# Mutations in a minibinder against an archaeal transposase

The site on this archaeal transposase posed a mixed chemical problem. Positively charged arginine and lysine side chains lay beside exposed aromatic and aliphatic groups, spread over helices and loops. A binder therefore had to complement charge in some places and cover nonpolar surface in others.

Target sequence (possibly one domain of the protein): MIMRRTNIFKLKPTKEQKRKLFELADNCSRLWNEINYKRRQSFFKGKINWNTDEEYNKYKQLVGSATAQQIIIKNNEAWRSFFALLKLKQKGRLPSHIQNVRPPRYWKDRRRGKRILRILIRNDCYSLRNVMVLKLPFGLKIRWKGKNKWKEKQGRLEIVYDDLSGQWYAFQPVEVEPSASTNWK

Starting minibinder, 69 residues: QKKMTFEELISRAESILENESGKYSKKEIFQMLMKLANEYIDQNGIDDVEDREEVYEELFQLYLDFYSQ

Folding the sequences together gives this model.
Amino acid sequence: MIMRRTNIFKLKPTKEQKRKLFELADNCSRLWNEINYKRRQSFFKGKINWNTDEEYNKYKQLVGSATAQQIIIKNNEAWRSFFALLKLKQKGRLPSHIQNVRPPRYWKDRRRGKRILRILIRNDCYSLRNVMVLKLPFGLKIRWKGKNKWKEKQGRLEIVYDDLSGQWYAFQPVEVEPSASTNWK
Amino acid sequence: QKKMTFEELISRAESILENESGKYSKKEIFQMLMKLANEYIDQNGIDDVEDREEVYEELFQLYLDFYSQ
Repeated sequence: MIMRRTNIFKLKPTKEQKRKLFELADNCSRLWNEINYKRRQSFFKGKINWNTDEEYNKYKQLVGSATAQQIIIKNNEAWRSFFALLKLKQKGRLPSHIQNVRPPRYWKDRRRGKRILRILIRNDCYSLRNVMVLKLPFGLKIRWKGKNKWKEKQGRLEIVYDDLSGQWYAFQPVEVEPSASTNWK
Repeated sequence: QKKMTFEELISRAESILENESGKYSKKEIFQMLMKLANEYIDQNGIDDVEDREEVYEELFQLYLDFYSQ
């Protein structure tokens, strides 16, 4: 049995690091929204377009090739989940807690008129081994606060700007072994 | 010149589903609904992409509900 936990870190970026985080997050959101626009428009025309080569090439230098891949993978997952839910609904098997099956949304808060600022960092592209800093692509070494509770197999990092608090947070999923594992040597 | 209201849009979409679904494939019905959505969008001068997509989504939900009974 594999359990999943999430470490949550409040980031303490310098002014320069904040500017870089904003730039990265803005470009990540633009990549997601461009892919999602193409897919929504093509879906409503009757045949979804899965090709993302143009968008990958446009954004890979702006956000890093690994991050661009993760954005594309996350959008693929969202659309595959949508189609899986469509199948369930059409078979009368949609779980009762799901009222509507809708295509994936843009990374935009329409009520507030603001782009959602989120960065995805592949599991092998960041390090928390140095307790002083979170090491990220583009040479970013950002101080942080929080509890690094779970340290086993790290997953894809999500860095999010909370515009209500004005703070940057990092969410680190970690796969952990059940505590009942007994063969420790 | 009278513009199609949202209520009229929904009523016409329901009529297509109820009256034409036995004559045409699901794919053809979907295309008929999207053409109707575009007519509504054009008549009402809806330029914002997300607002246009909301119209498409409304008719898609009617389509999905109809074929999921």

All structures were computed, and every binding outcome is a prediction drawn from a modelled interface, not a measurement.

The starting binder engaged mainly through its third helix. The acidic early turns faced target Arg40, Arg102 and Arg110, while binder Phe60 and Leu64 met a nonpolar patch around target Leu86. Binder Phe30 and Met34, from the second helix, rested against target Phe44. Each variant was made from, and compared with, the best design so far, termed the incumbent.

## E53Y

The E53Y variant was predicted to bind far more weakly than the incumbent. Binder Glu53, in the third helix, had formed a salt bridge with target Arg40, hydrogen-bonded to Gln41 and Tyr106, and packed against Arg40 and Tyr106. The variant could not be placed reliably on the target, so its contacts were unknown. A bulky, neutral ring presumably could not replace the carboxylate in this polar network. Glu53 was retained.

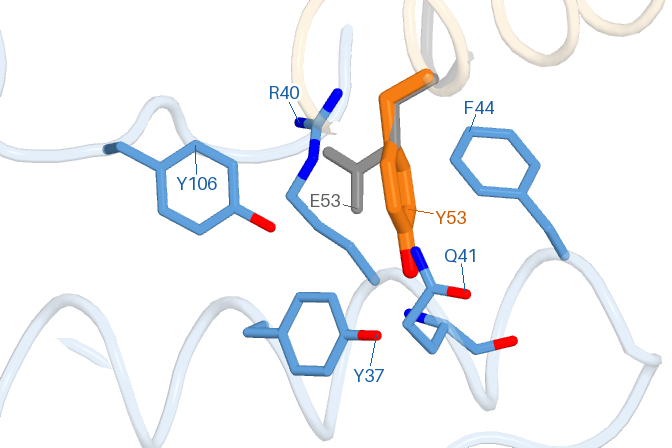
E53Y laid onto the earlier design's pose near target Arg40, Gln41 and Tyr106, with the old side chain gray, the new one orange and target residues blue. These views use one predicted model apiece and draw its polar contacts as dashes; a bond that most other predictions lack is treated as absent in the text.

## Y56K

With Y56K, the binder was expected to grip the target about as tightly as the incumbent. Tyr56, in the binder's third helix, had packed against target Phe44, and lysine did likewise, probably through its methylene groups. Binder Phe30 gained contact with target Gly46, and binder Glu53 with Phe44. An aromatic ring appeared dispensable here, but the mutation offered no advantage and was not adopted.

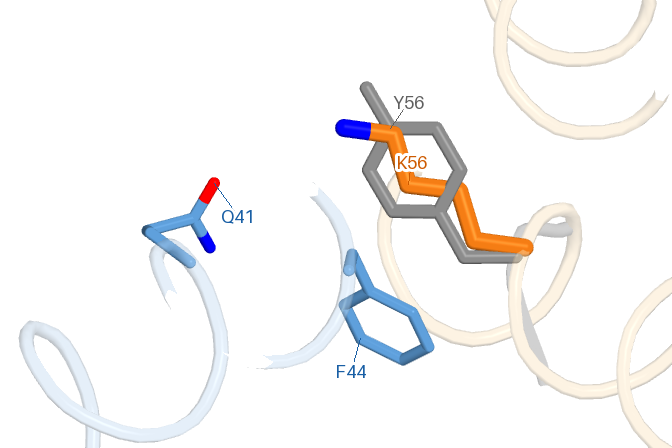
Y56K beside target Gln41 and Phe44.

## E53K

For E53K, predicted binding dropped steeply. As with tyrosine, no dependable bound arrangement emerged. Lysine removed the carboxylate that had paired with target Arg40 and accepted hydrogen bonds from its neighbors. Placing a positive charge in these basic surroundings probably added repulsion to that loss. The incumbent stood.

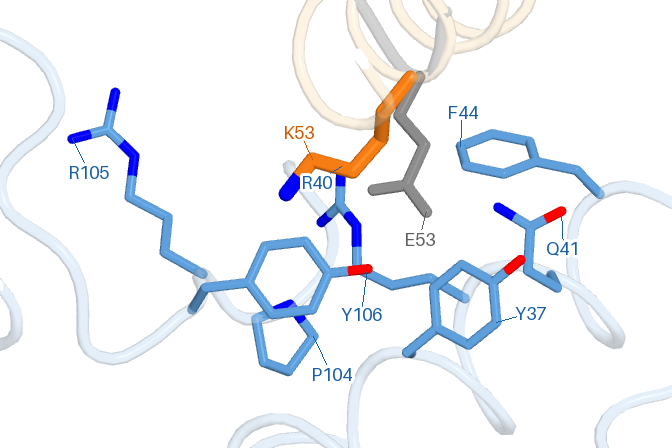
E53K laid onto the earlier design's pose near target Arg40, Gln41 and Tyr106.

## Q31L

Against the incumbent, the Q31L variant was predicted to bind more tightly. Gln31, in the binder's second helix, had made no persistent contact with the target, whereas leucine grazed target Lys45 and Gly46. A nonpolar side chain may have suited this edge of the interface or steadied the helix, although such light contact did not fully explain the gain. Q31L became the incumbent.

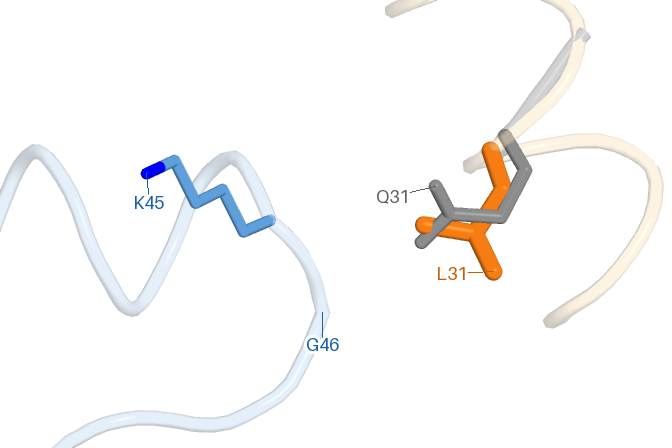
Q31L beside target Lys45 and Gly46.

## N19E

Once N19E was made, the modelled grip remained about that of the incumbent. Position 19 lay in the binder's first helix, and neither asparagine nor glutamate made steady contact with the target. The added negative charge was apparently too remote to profit from the basic site, and it was not kept.

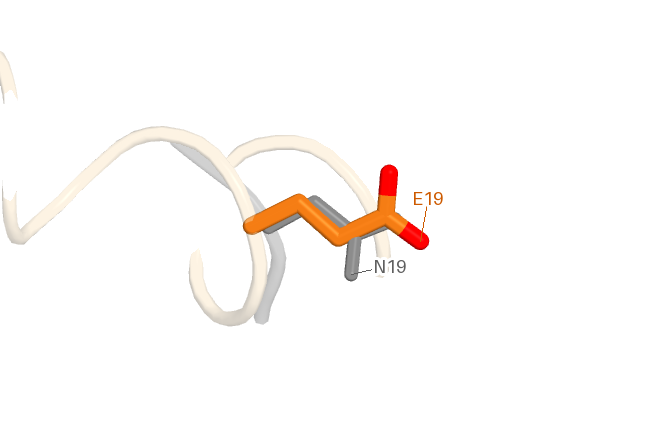
N19E, with no target residue near enough to be drawn.

## E53D

E53D sharply lowered predicted binding. Aspartate preserved the salt bridge and packing with target Arg40 and the hydrogen bond to Tyr106. However, it lost the hydrogen bond to target Gln41 and the packing against Tyr106, and binder Glu57 no longer lay against target Phe44. Because aspartate is a glutamate shortened by one methylene, the result suggested that reach mattered here as well as charge. Glu53 remained.

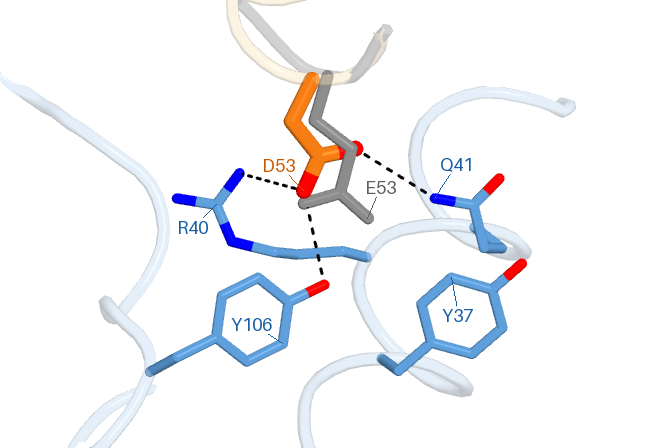
E53D among target Tyr37, Arg40, Gln41 and Tyr106.

## F60L

The F60L variant and the incumbent were predicted to bind about equally. Phe60, in the binder's third helix, had packed against target Phe43, Phe82 and Leu86. Leucine kept Phe43 but exchanged the others for Pro103, while binder Glu57 lost contact with target Phe44. The patch seemed able to accommodate a smaller hydrophobic group through different packing. The incumbent kept Phe60.

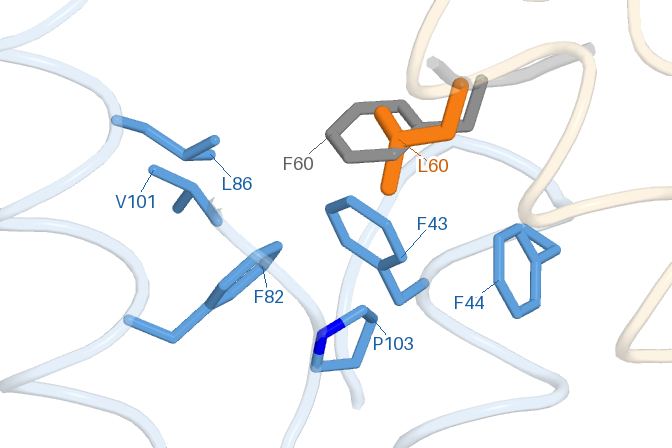
F60L near target Phe43, Phe82, Leu86 and Pro103.

## S15A

With S15A, the binder was expected to hold the target much as the incumbent did. Neither serine nor alanine at this first-helix position made lasting contact with the target. Alanine generally favors helices, but any such benefit was not apparent in the outcome, and the mutation was set aside.

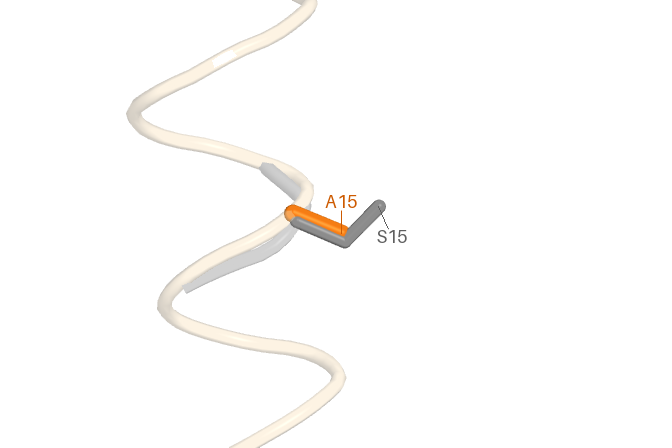
S15A, with no target residue within drawing range.

## E54D

For E54D, predicted binding went up. Binder Glu54, in the third helix, had formed a salt bridge with target Arg110 in the starting design but only brushed it in the incumbent. Aspartate made that salt bridge, while the one between binder Asp48 and Arg110 disappeared. The shorter, less flexible side chain may have presented its carboxylate more favorably to the arginine, outweighing the lost pairing. The mutation was carried forward, making Q31L/E54D the incumbent.

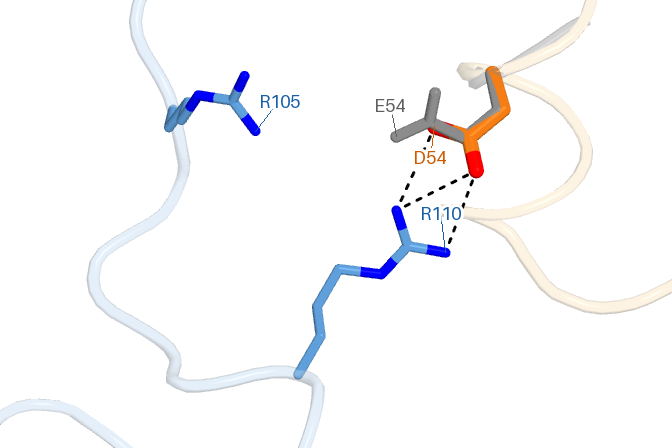
E54D near target Arg105 and Arg110.

## E53D in the Q31L/E54D background

In this background, the E53D variant was predicted to bind more weakly than the incumbent. Aspartate still paired with target Arg40 and hydrogen-bonded to Tyr106, but it packed against neither and lost the bond to Gln41. Binder Glu57 again left target Phe44. New packing of binder Val49 on target Tyr106, and of binder Glu50 on target Lys108, evidently did not compensate. The penalty was milder than before but again pointed to insufficient reach, and Glu53 was kept.

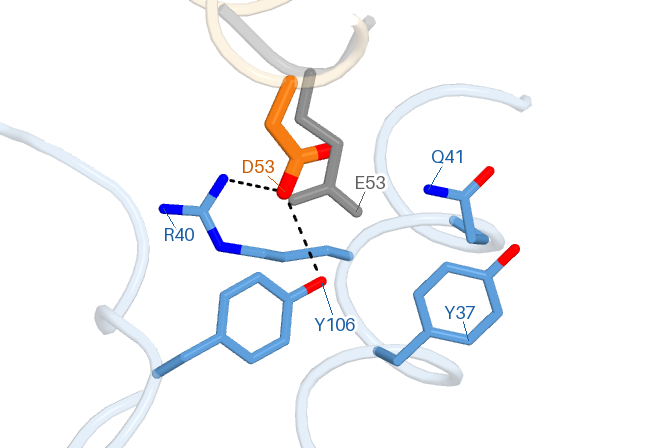
E53D near target Arg40, Gln41 and Tyr106.

## F30Y

Once F30Y was made, the modelled grip was looser than the incumbent's. Phe30, in the binder's second helix, had packed against target Phe44 and Gly46. Tyrosine preserved this packing and added a hydrogen bond to the backbone of target Phe43, while binder Glu53 gained contact with Phe44. These gains did not explain the decline. One possibility was that partly burying the hydroxyl cost more than its hydrogen bond returned. The mutation was rejected.

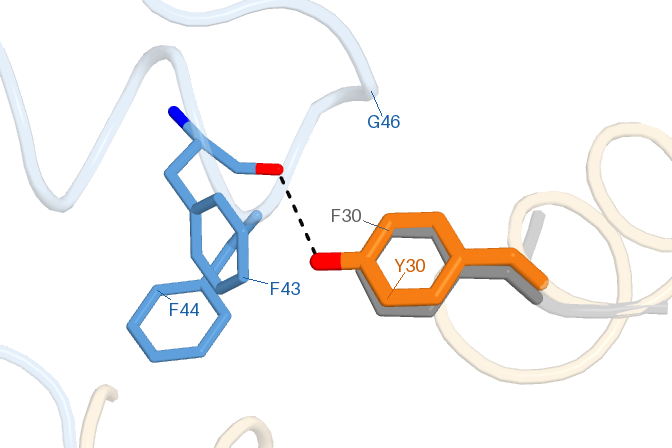
F30Y beside target Phe43, Phe44 and Gly46.

## Y56K in the Q31L/E54D background

Y56K left predicted binding essentially where it was. Lysine again took over the packing of tyrosine against target Phe44. Binder Leu31 now packed on target Lys45, and binder Glu53 on Phe44. In both backgrounds, therefore, position 56 seemed to need no more than a long side chain to lie against the target's ring. Tyr56 stayed in place.

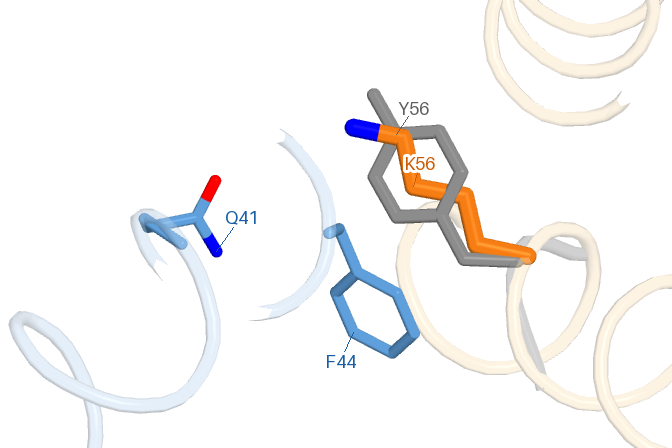
Y56K near target Gln41 and Phe44.

## K27N

The K27N variant was predicted to bind about as well as the incumbent. Lysine and asparagine at this position in the binder's second helix each made only glancing contact with target Gly46. Removing a positive charge might have helped against a basic target, but the position was probably too peripheral to matter. The incumbent was unchanged.

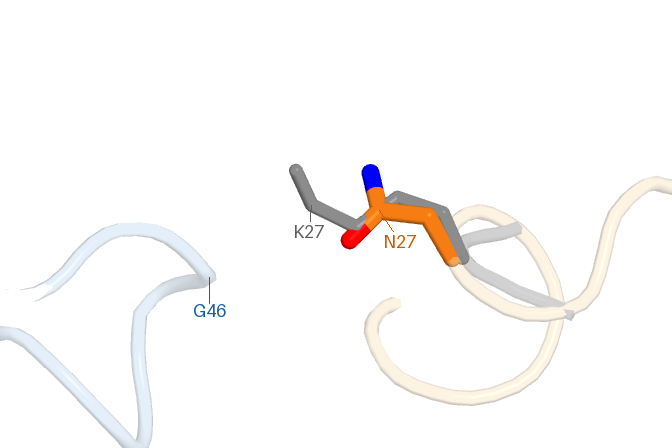
K27N beside target Gly46.

## L64Y

With L64Y, the binder was expected to grip the target far more loosely than the incumbent. Leu64, in the binder's third helix, had packed against target Leu86, Lys89 and Gln90, whereas tyrosine retained only Leu86. The compact, branched leucine probably fitted among the nonpolar portions of these side chains in a way that a larger, flat, hydroxyl-bearing ring could not. Leu64 was retained.

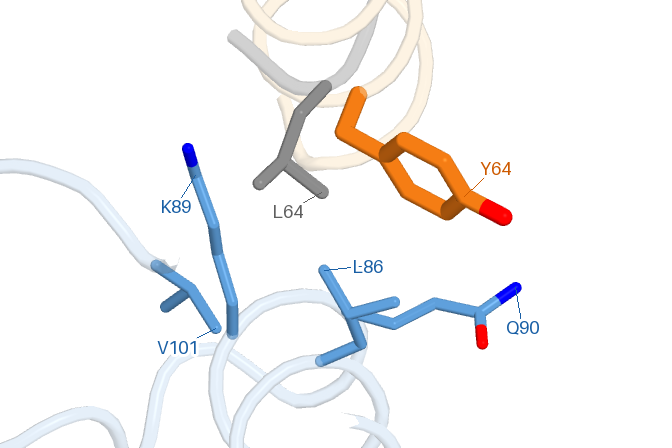
L64Y near target Leu86, Lys89, Gln90 and Val101.

## F60L in the Q31L/E54D background

For F60L, predicted binding held roughly steady. Leucine again traded target Phe82 and Leu86 for Pro103 while keeping Phe43. Binder Glu57 lost its packing on target Phe44, and binder Phe30 gained contact with Phe43. This redistribution supported the view that either hydrophobic side chain could serve, and the mutation was not adopted.

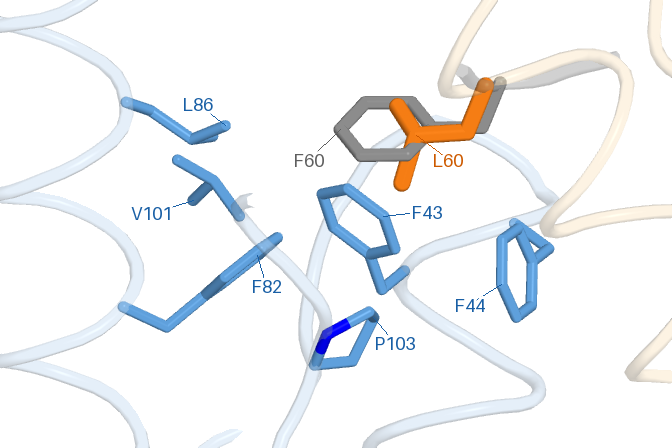
F60L among target Phe43, Phe44, Phe82, Leu86 and Pro103.

## D51A

The D51A variant and the incumbent were comparable in predicted binding. Asp51, in the binder's third helix, had formed a salt bridge with target Arg110, which alanine only skimmed. Binder Glu50 gained packing against target Lys108. With binder Glu50 and Asp54 still available to pair with Arg110, the lost salt bridge was probably redundant. The incumbent kept Asp51.

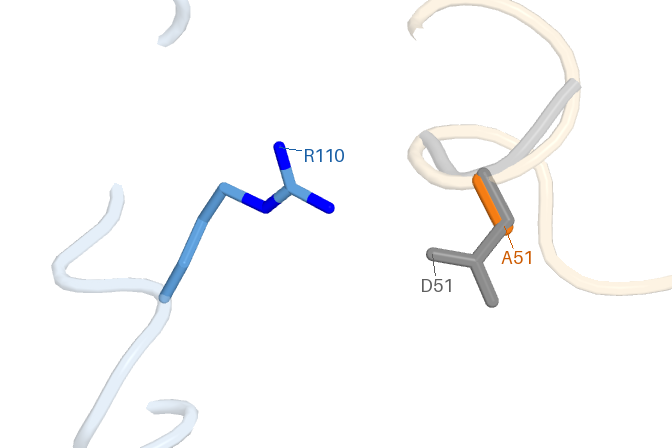
D51A beside target Arg110.

## The final design

The best design overall was Q31L/E54D, which was predicted to bind more tightly than the starting minibinder and had a confidently modelled interface.

Final sequence: QKKMTFEELISRAESILENESGKYSKKEIFLMLMKLANEYIDQNGIDDVEDREDVYEELFQLYLDFYSQ

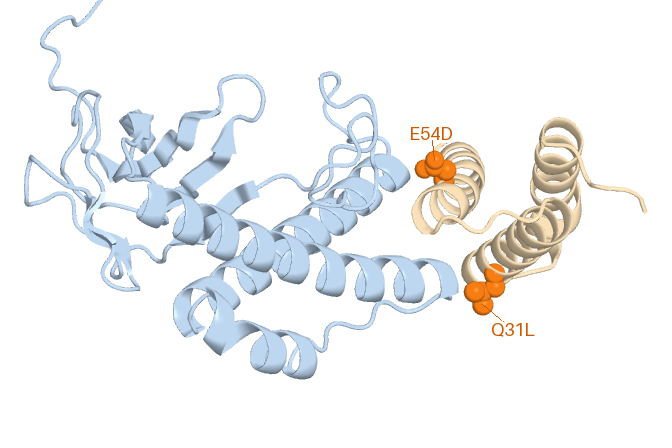
The whole final complex, with the target pale blue, the binder pale orange and the side chains that differ from the start shown as orange spheres.

## What the predictions favored at this site

The predictions favored a helix presenting carboxylates at one end and hydrophobic groups toward the other. Binder position 53 needed glutamate, apparently for both its charge and its reach to target Arg40, Gln41 and Tyr106. Position 54 did better with the shorter aspartate facing target Arg110, while the charge at 51 was dispensable. Binder Glu50, Glu57 and Asp65 also formed salt bridges with the target, but their importance went untested.

On the nonpolar side, the predictions favored leucine at binder position 64 against target Leu86, Lys89 and Gln90, phenylalanine at 30 against target Phe44 and Gly46, and leucine at 31 on the rim. Position 60 accepted phenylalanine or leucine, and position 56 tyrosine or lysine. The mutations tried at 15, 19 and 27, with little or no target contact, offered no predicted gain. The changes to avoid were shortening, neutralizing or reversing the charge of Glu53, and placing tyrosine at 64 or 30, even where it added a hydrogen bond.